# Varying a minibinder against nucleotide reductase subunit C

The target is nucleotide reductase subunit C, or possibly one domain of it.

Target sequence: MSKLIQNELDELLTEEPWSDELPDTFEVFVSGDWTDEGKFESKSDVVKHLPSGRFFMASFSRYGDHWQGYETSYEGSHEVTPKLVKRIVYVGVKS

Starting minibinder: QEILILRIIFELEFNPGEEPIDPEPIIFKKDQEVEFSDNMKNPRFEKIDDNTGYLEGEVYSEKYGLTLPFRFPYRIIQ

Computed backbone of the complex, before any changes:
């Protein structure tokens, strides 16, 4: 099941490498920011496949600059799961 | 004299795989004042013995529209 959904997502994003252009069966759950990697920039989005409730992380890269324009490529996806992580903070308060 | 308040903050991450995580216990000092974030629902203590147990509950992430259960070990020290 997950592989079938991933293959569909990969086909769609290979043709149109923008998560917000996906059909209504997918929702952009988290839109990542472009991060400078030196020779290129990278971005990861989390998309939800609404019929199954499964989440996938889609990865993109782009080359260029604002003068010449960017060319965006799809780098692939993998299934992810939402998880809670706790962080403990101790706060001093005078009594 | 200063009083320390333990604040528990939850963050949502999206990770591949299902590798078991051995969570580090929450350390309470005896009579420790604890502050739970507003998005924590139904916090409950499951006592194992006088000094150990689990803190359970649900966390609602407004940013992501998700409610997730949690169960973290705790330990009470002097």
């Amino acid at each position: 099941m997950s592989k079938l959904i991933q293959n569909e997502l990969d086909e769609l994003l290979t043709e149109e490498p923008w998560s917000d252009e996906l059909p209504d069966t997918f929702e952009v759950f988290v839109s990542g920011d472009w991060t400078d990697e030196g020779k290129f920039e990278s971005k990861s989005d989390v998309v939800k496949h609404l019929p199954s409730g499964r989440f996938f992380m889609a990865s993109f890269s782009r080359y260029g600059d604002h003068w010449q324009g960017y060319e965006t490529s799809y780098e692939g996806s993998h299934e992810v799961t939402p998880k809670l992580v706790k962080r403990i903070v101790y706060v001093g308060v005078k009594s | 004299q200063e009083i320390l308040i333990l604040r528990i903050i939850f963050e949502l991450e999206f990770n591949p795989g299902e590798e078991p995580i051995d969570p580090e216990p929450i350390i309470f000092k005896k009579d420790q004042e604890v502050e739970f974030s507003d998005n924590m629902k139904n916090p409950r203590f499951e006592k194992i013995d006088d000094n150990t147990g689990y803190l359970e509950g649900e966390v609602y992430s407004e940013k992501y529209g998700l409610t997730l259960p949690f169960r973290f070990p705790y330990r009470i020290i002097q």

Every structure and binding outcome here was computed, and none was measured.

## 1. F10I

Phe10, in the binder's first strand, rested against the target's Lys86. With F10I, the variant was predicted to bind about as well as the starting design, which remained the incumbent.

Ile10 touched the target's Leu84 instead, as did binder residues Leu12 and Phe72, and the binder's Glu19 reached Lys83. Meanwhile, the binder's Ile27 lost a hydrogen bond to Tyr90 and its Tyr64 left Phe29. The gains and losses may have cancelled.

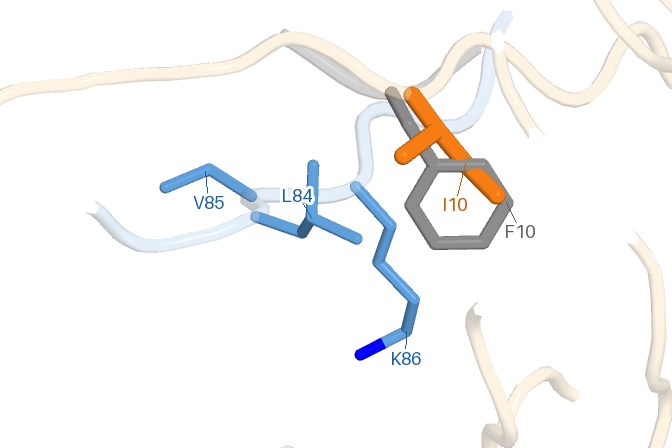
F10I beside target residues Leu84, Val85 and Lys86, with the old side chain in gray, the new one in orange and the target's residues in blue. The close-ups each come from a single predicted structure, whose polar contacts are dashed; the text goes by what most predictions agree on, which may be fewer bonds.

## 2. L12F

Further along the strand, the binder's Leu12 lay against the target's Pro82 and Lys83. L12F raised the predicted affinity, and this variant became the incumbent.

Phe12 touched the target's Leu84 in place of those earlier partners. A larger nonpolar side chain probably covered this leucine better, shielding its greasy surface from water.

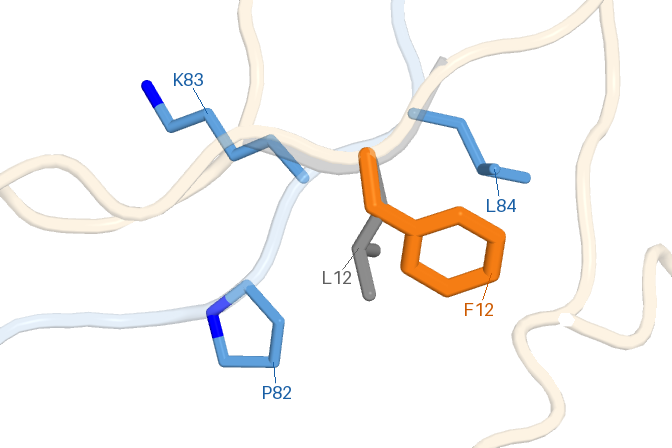
L12F with target residues Pro82, Lys83 and Leu84.

## 3. R7A

The binder's Arg7 sat midway along the first strand, sharing a backbone hydrogen bond with the target's Val89 and leaning on Val91. Predicted affinity with R7A was severely compromised, so the incumbent stayed.

The variant could not be placed reliably on the target, leaving no new contacts to interpret. Alanine can make the same backbone bond, but it lacks arginine's long hydrocarbon stem and is a poorer strand former. Either difference could have mattered.

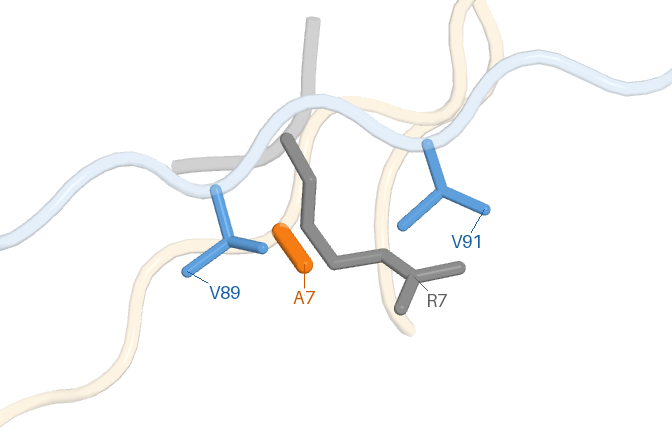
R7A with target residues Val89 and Val91.

## 4. E11S, F12L and F14Y

This variant combined three substitutions in the first strand. The binder's Glu11 had a backbone hydrogen bond to the target's Val85 and a salt bridge to Arg87, and Phe12 touched Leu84. Phe14 nestled among the target's Phe29, Val30, Val46, Phe55, Val80 and Pro82. The verdict on E11S, F12L and F14Y was sharply reduced binding in the prediction, and none was kept.

No trustworthy complex emerged. Tyrosine may have pushed a hydroxyl into a nonpolar pocket, serine could not replace the salt bridge, and leucine undid the earlier gain. Because they came together, the loss cannot be assigned to any one of them.

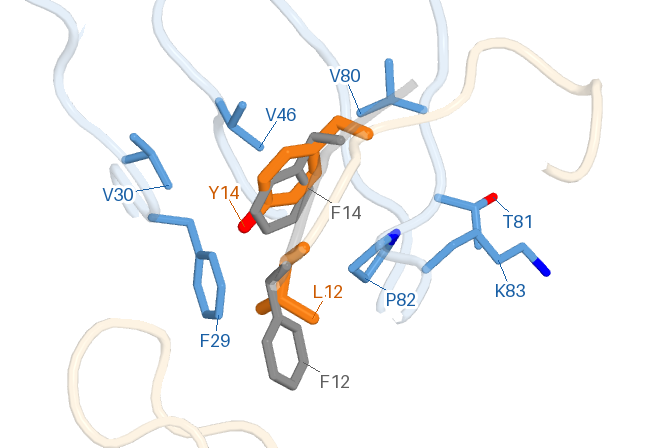
F14Y and F12L with target residues Phe29, Val30, Val46, Val80, Thr81, Pro82 and Lys83.

## 5. E2G

Near the binder's N-terminus, Glu2 lay against the target's Gly92. E2G had essentially no effect on predicted binding, and the incumbent was retained.

Gly2 only grazed the target's Val93. Losing the whole side chain at so little cost suggests that it contributed little at this end of the strand.

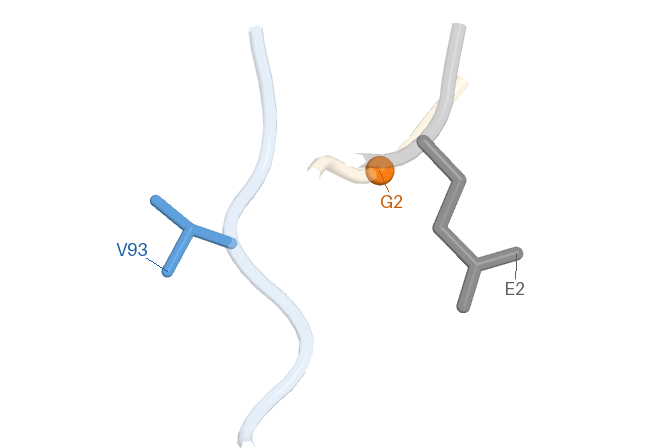
E2G near the target's Val93, with the old binder overlaid on the new pose.

## 6. R7E

This substitution reversed the charge of the binder's Arg7, the residue bonded through its backbone to the target's Val89 and resting on Val91. The R7E variant was predicted to be a weaker binder than the incumbent and was dropped.

Its position on the target was uncertain. The setback was smaller than with alanine, so charge alone is an unlikely explanation. Both results would fit a preference for a long side chain beside Val91, with glutamate a partial substitute.

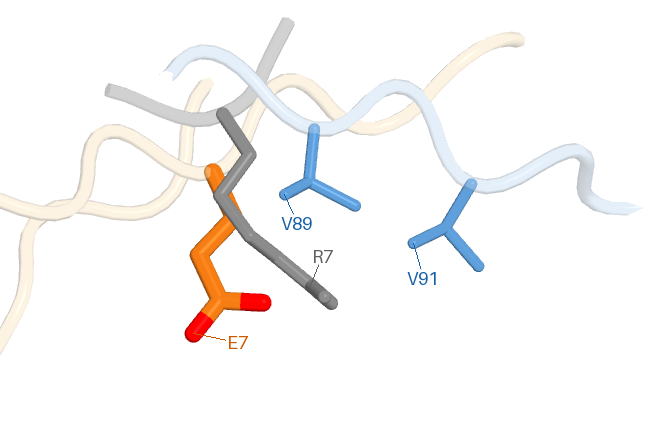
R7E with target residues Val89 and Val91.

## 7. N15L

Toward the far end of the first strand, the binder's Asn15 formed a backbone hydrogen bond with the target's Thr81. N15L increased the computed affinity and was carried forward in the new incumbent.

Leu15 kept that bond and added a contact with the target's Lys83. Lysine is charged only at its tip, and its hydrocarbon stem can be a good partner for leucine. Leucine also suits strands better than asparagine does, which may have helped.

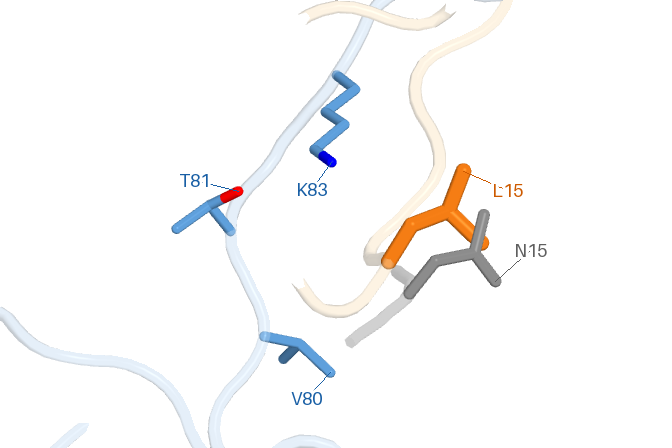
N15L with target residues Val80, Thr81 and Lys83.

## 8. L68I

From the binder's sixth strand, Leu68 reached the target's Pro82, Lys83 and Leu84. With L68I, predicted affinity was badly compromised, and the incumbent stood.

Ile68 retained only Pro82, and the binder's Ile26 also lost touch with the target's Ile88. Isoleucine has the same atoms as leucine but branches closer to the backbone. That shape apparently could not fill the same space, a reminder that a conservative substitution can be costly at a snug site.

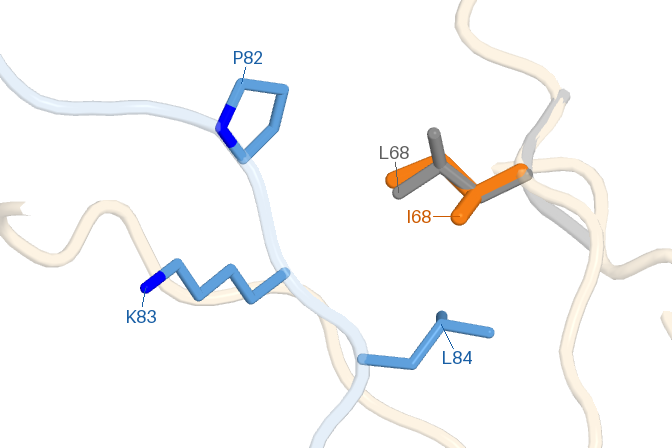
L68I with target residues Pro82, Lys83 and Leu84.

## 9. I3V, I9P and L15M

These substitutions were spread along the first strand. The binder's Ile3, Ile9 and Leu15 made backbone hydrogen bonds with the target's Val93, Arg87 and Thr81, respectively, and Leu15 also touched Lys83. The computed verdict on I3V, I9P and L15M was greatly reduced binding, so all were discarded.

The model gave no dependable arrangement of the two chains. Proline is the chief suspect, since it has no amide hydrogen to donate and would distort the middle of a paired strand. It was not tested alone, however.

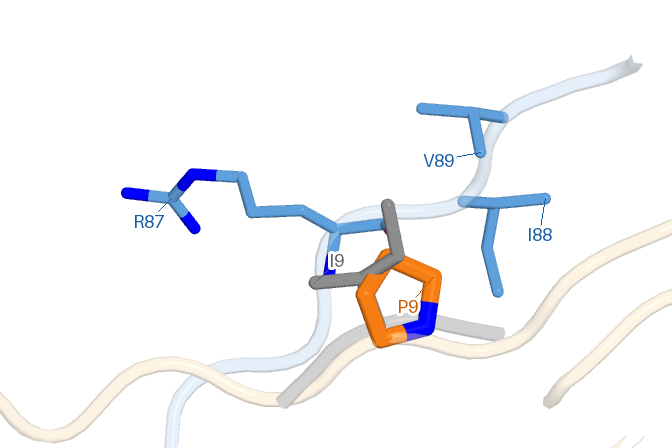
I9P with target residues Arg87, Ile88 and Val89.

## 10. I3V

Here the binder's Ile3, whose backbone paired with the target's Val93, was changed on its own. I3V was neutral for predicted binding and did not replace the incumbent.

Val3 made the same hydrogen bond, as one might expect of another branched, strand-friendly residue. This makes I3V an unlikely cause of the previous variant's decline.

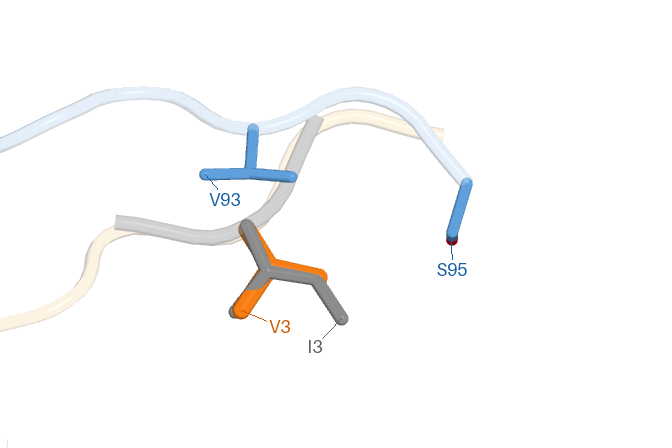
I3V with target residues Val93 and Ser95.

## 11. F12M, G17K and E19A

The binder's Phe12 touched the target's Leu84. In the loop after the first strand, Gly17 made backbone hydrogen bonds to the target's Thr81 and Lys83, and Glu19 made one to Lys83. With F12M, G17K and E19A, the variant was predicted to be a stronger binder, and it became the incumbent.

Met12 reached both Pro82 and Leu84. Lys17 lay against the target's Glu79 and paired with its backbone, though it also came near the like-charged Arg54. Lys17 and Ala19 both kept backbone bonds to Lys83. Elsewhere, the binder's Asp22 gained a salt bridge to Lys86, and its Phe14 traded Val30 for Thr81. Longer strand pairing and methionine's flexible fit are plausible reasons, but no substitution can be credited individually.

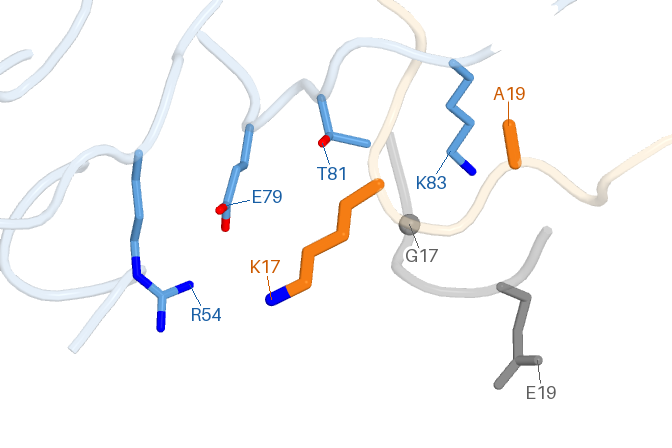
G17K and E19A with target residues Arg54, Glu79, Thr81 and Lys83.

## 12. I9E

The binder's Ile9 met the target's Arg87 through both a backbone hydrogen bond and a side-chain contact. I9E left the modelled affinity about the same and was not adopted.

Glu9 made only glancing contact with the target's Val85, Lys86 and Arg87, and no salt bridge appeared despite the nearby positive charges. The contacts do not explain why this looser fit cost so little.

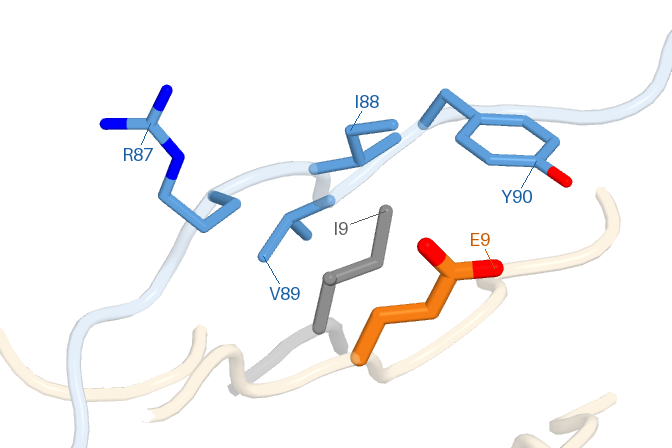
I9E with target residues Arg87, Ile88, Val89 and Tyr90.

## 13. F10V

The binder's Phe10 still rested against the target's Lys86. Predicted affinity with F10V was improved, making this variant the incumbent.

Val10 touched both Leu84 and Lys86, although the salt bridge from the binder's Glu11 to Arg87 disappeared. A compact, branched side chain may fit well between these target residues. Isoleucine had reached Leu84 but given up Lys86, which could explain its neutral result, though it was tried in an earlier background.

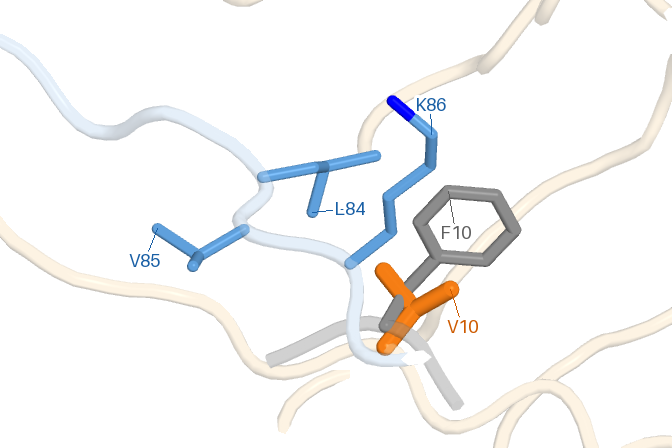
F10V with target residues Leu84, Val85 and Lys86.

## 14. E11D

The binder's Glu11 now contributed just its backbone hydrogen bond to the target's Val85. The verdict on E11D was no real change in predicted binding, and the incumbent was kept.

Asp11 preserved the bond, while the binder's Phe70 lost contact with the target's Leu84. With no salt bridge left to break, shortening the acidic side chain probably mattered little.

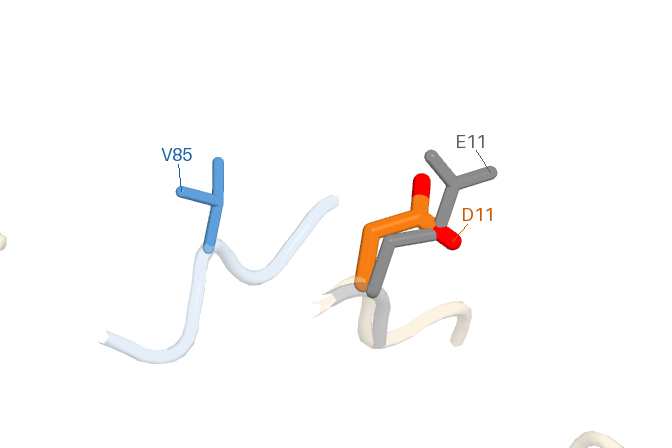
E11D with the target's Val85.

## 15. L4P

Near the start of the first strand, the binder's Leu4 lay against the target's Tyr90. L4P had no clear effect on computed binding, so the incumbent remained.

Pro4 touched Tyr90 and Val93, but the pairing before it came undone. The binder's Gln1 and Ile3 lost their backbone bonds to the target's Ser95 and Val93, and Glu2 left Gly92. Together with E2G, this suggests that the tip of the strand carries little of the interface.

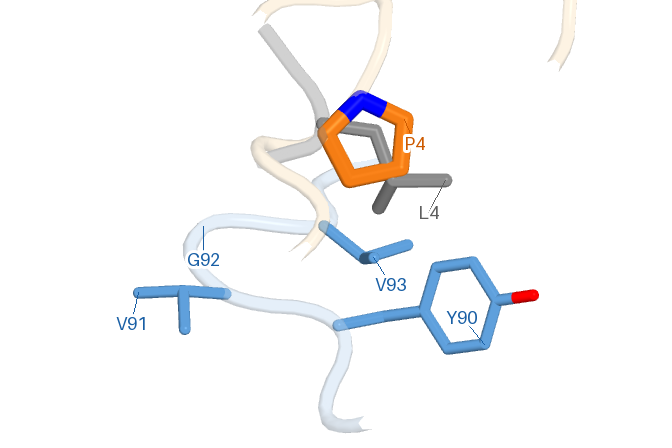
L4P with target residues Tyr90, Val91, Gly92 and Val93.

## 16. L6M

The binder's Leu6, also in the first strand, sat against the target's Ile88 and Tyr90. The L6M variant was predicted to be as effective a binder as the incumbent and was not carried forward.

Met6 kept both partners, presumably because it is similarly sized and nonpolar. The binder's Ile9 and Glu11 regained their side-chain contact and salt bridge with the target's Arg87, without evident benefit.

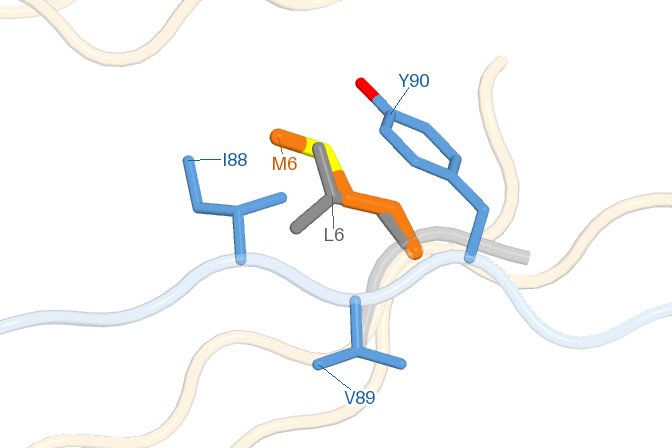
L6M with target residues Ile88, Val89 and Tyr90.

## 17. L15K

The binder's Leu15 paired with the backbone of the target's Thr81 and leaned on Lys83. L15K kept the predicted affinity roughly level, leaving the incumbent in place.

Lys15 maintained both interactions, although the binder's Pro16 lost a backbone hydrogen bond to Lys83. Lysine's stem probably stood in for leucine, with its charged tip free to point toward water.

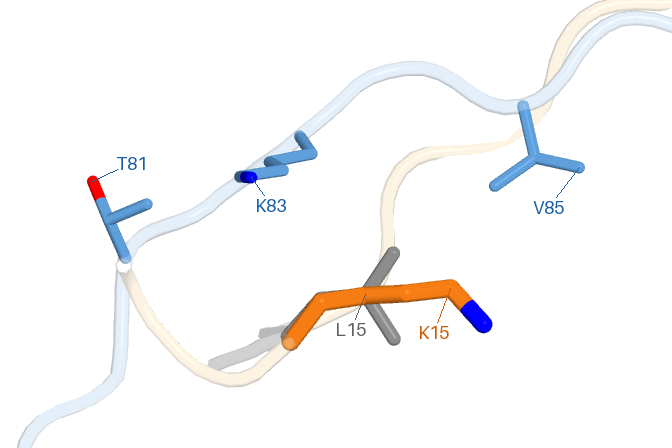
L15K with target residues Thr81, Lys83 and Val85.

## What this target wants from a binder

The best design was the variant from step 13, carrying F10V, L12M, N15L, G17K and E19A relative to the start. It was predicted to bind far better than the starting design, with a confidently modelled interface.

Final minibinder: QEILILRIIVEMEFLPKEAPIDPEPIIFKKDQEVEFSDNMKNPRFEKIDDNTGYLEGEVYSEKYGLTLPFRFPYRIIQ

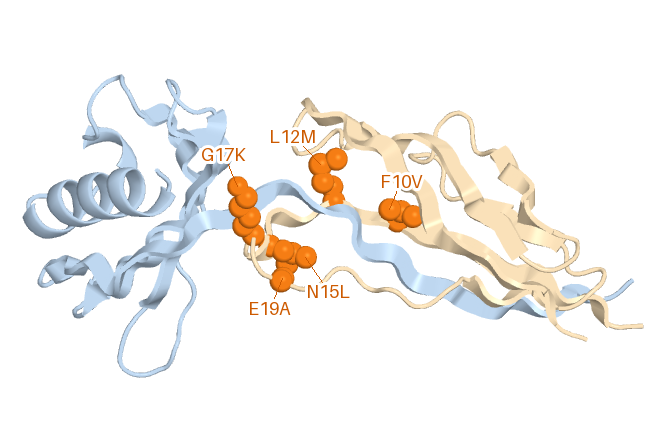
The whole final complex, with the target in pale blue, the binder in pale orange and the side chains that differ from the start as orange spheres.

The predictions favor a long binder strand paired edge to edge with the target, its odd-numbered residues from Gln1 to Lys17 bonding to the target's backbone from Ser95 back to Glu79. Along that row, they favor arginine at binder position 7 and a side chain with a substantial hydrocarbon portion, such as leucine or lysine, at 15.

The alternating binder positions supply nonpolar contacts. Leucine or methionine suited position 6 against the target's Ile88 and Tyr90, valine suited 10 between Leu84 and Lys86, and phenylalanine or methionine suited 12 beside Leu84. Phe14 filled the pocket lined by the target's Phe29, Val46, Phe55 and Val80. From the binder's sixth strand, Leu68 covered the target's Pro82 to Leu84 in a way isoleucine did not. The loop with Lys17 and Ala19 was favored too, though only tested together with Met12.

The predictions argue against replacing the binder's Arg7 with alanine or glutamate, or Leu68 with isoleucine. Proline in the middle of the paired strand and tyrosine at position 14 also deserve caution, although both appeared only in combinations. The N-terminal tip tolerated change, and the salt bridge to the target's Arg87 appeared dispensable, so backbone pairing and well-fitted nonpolar side chains look like the priorities.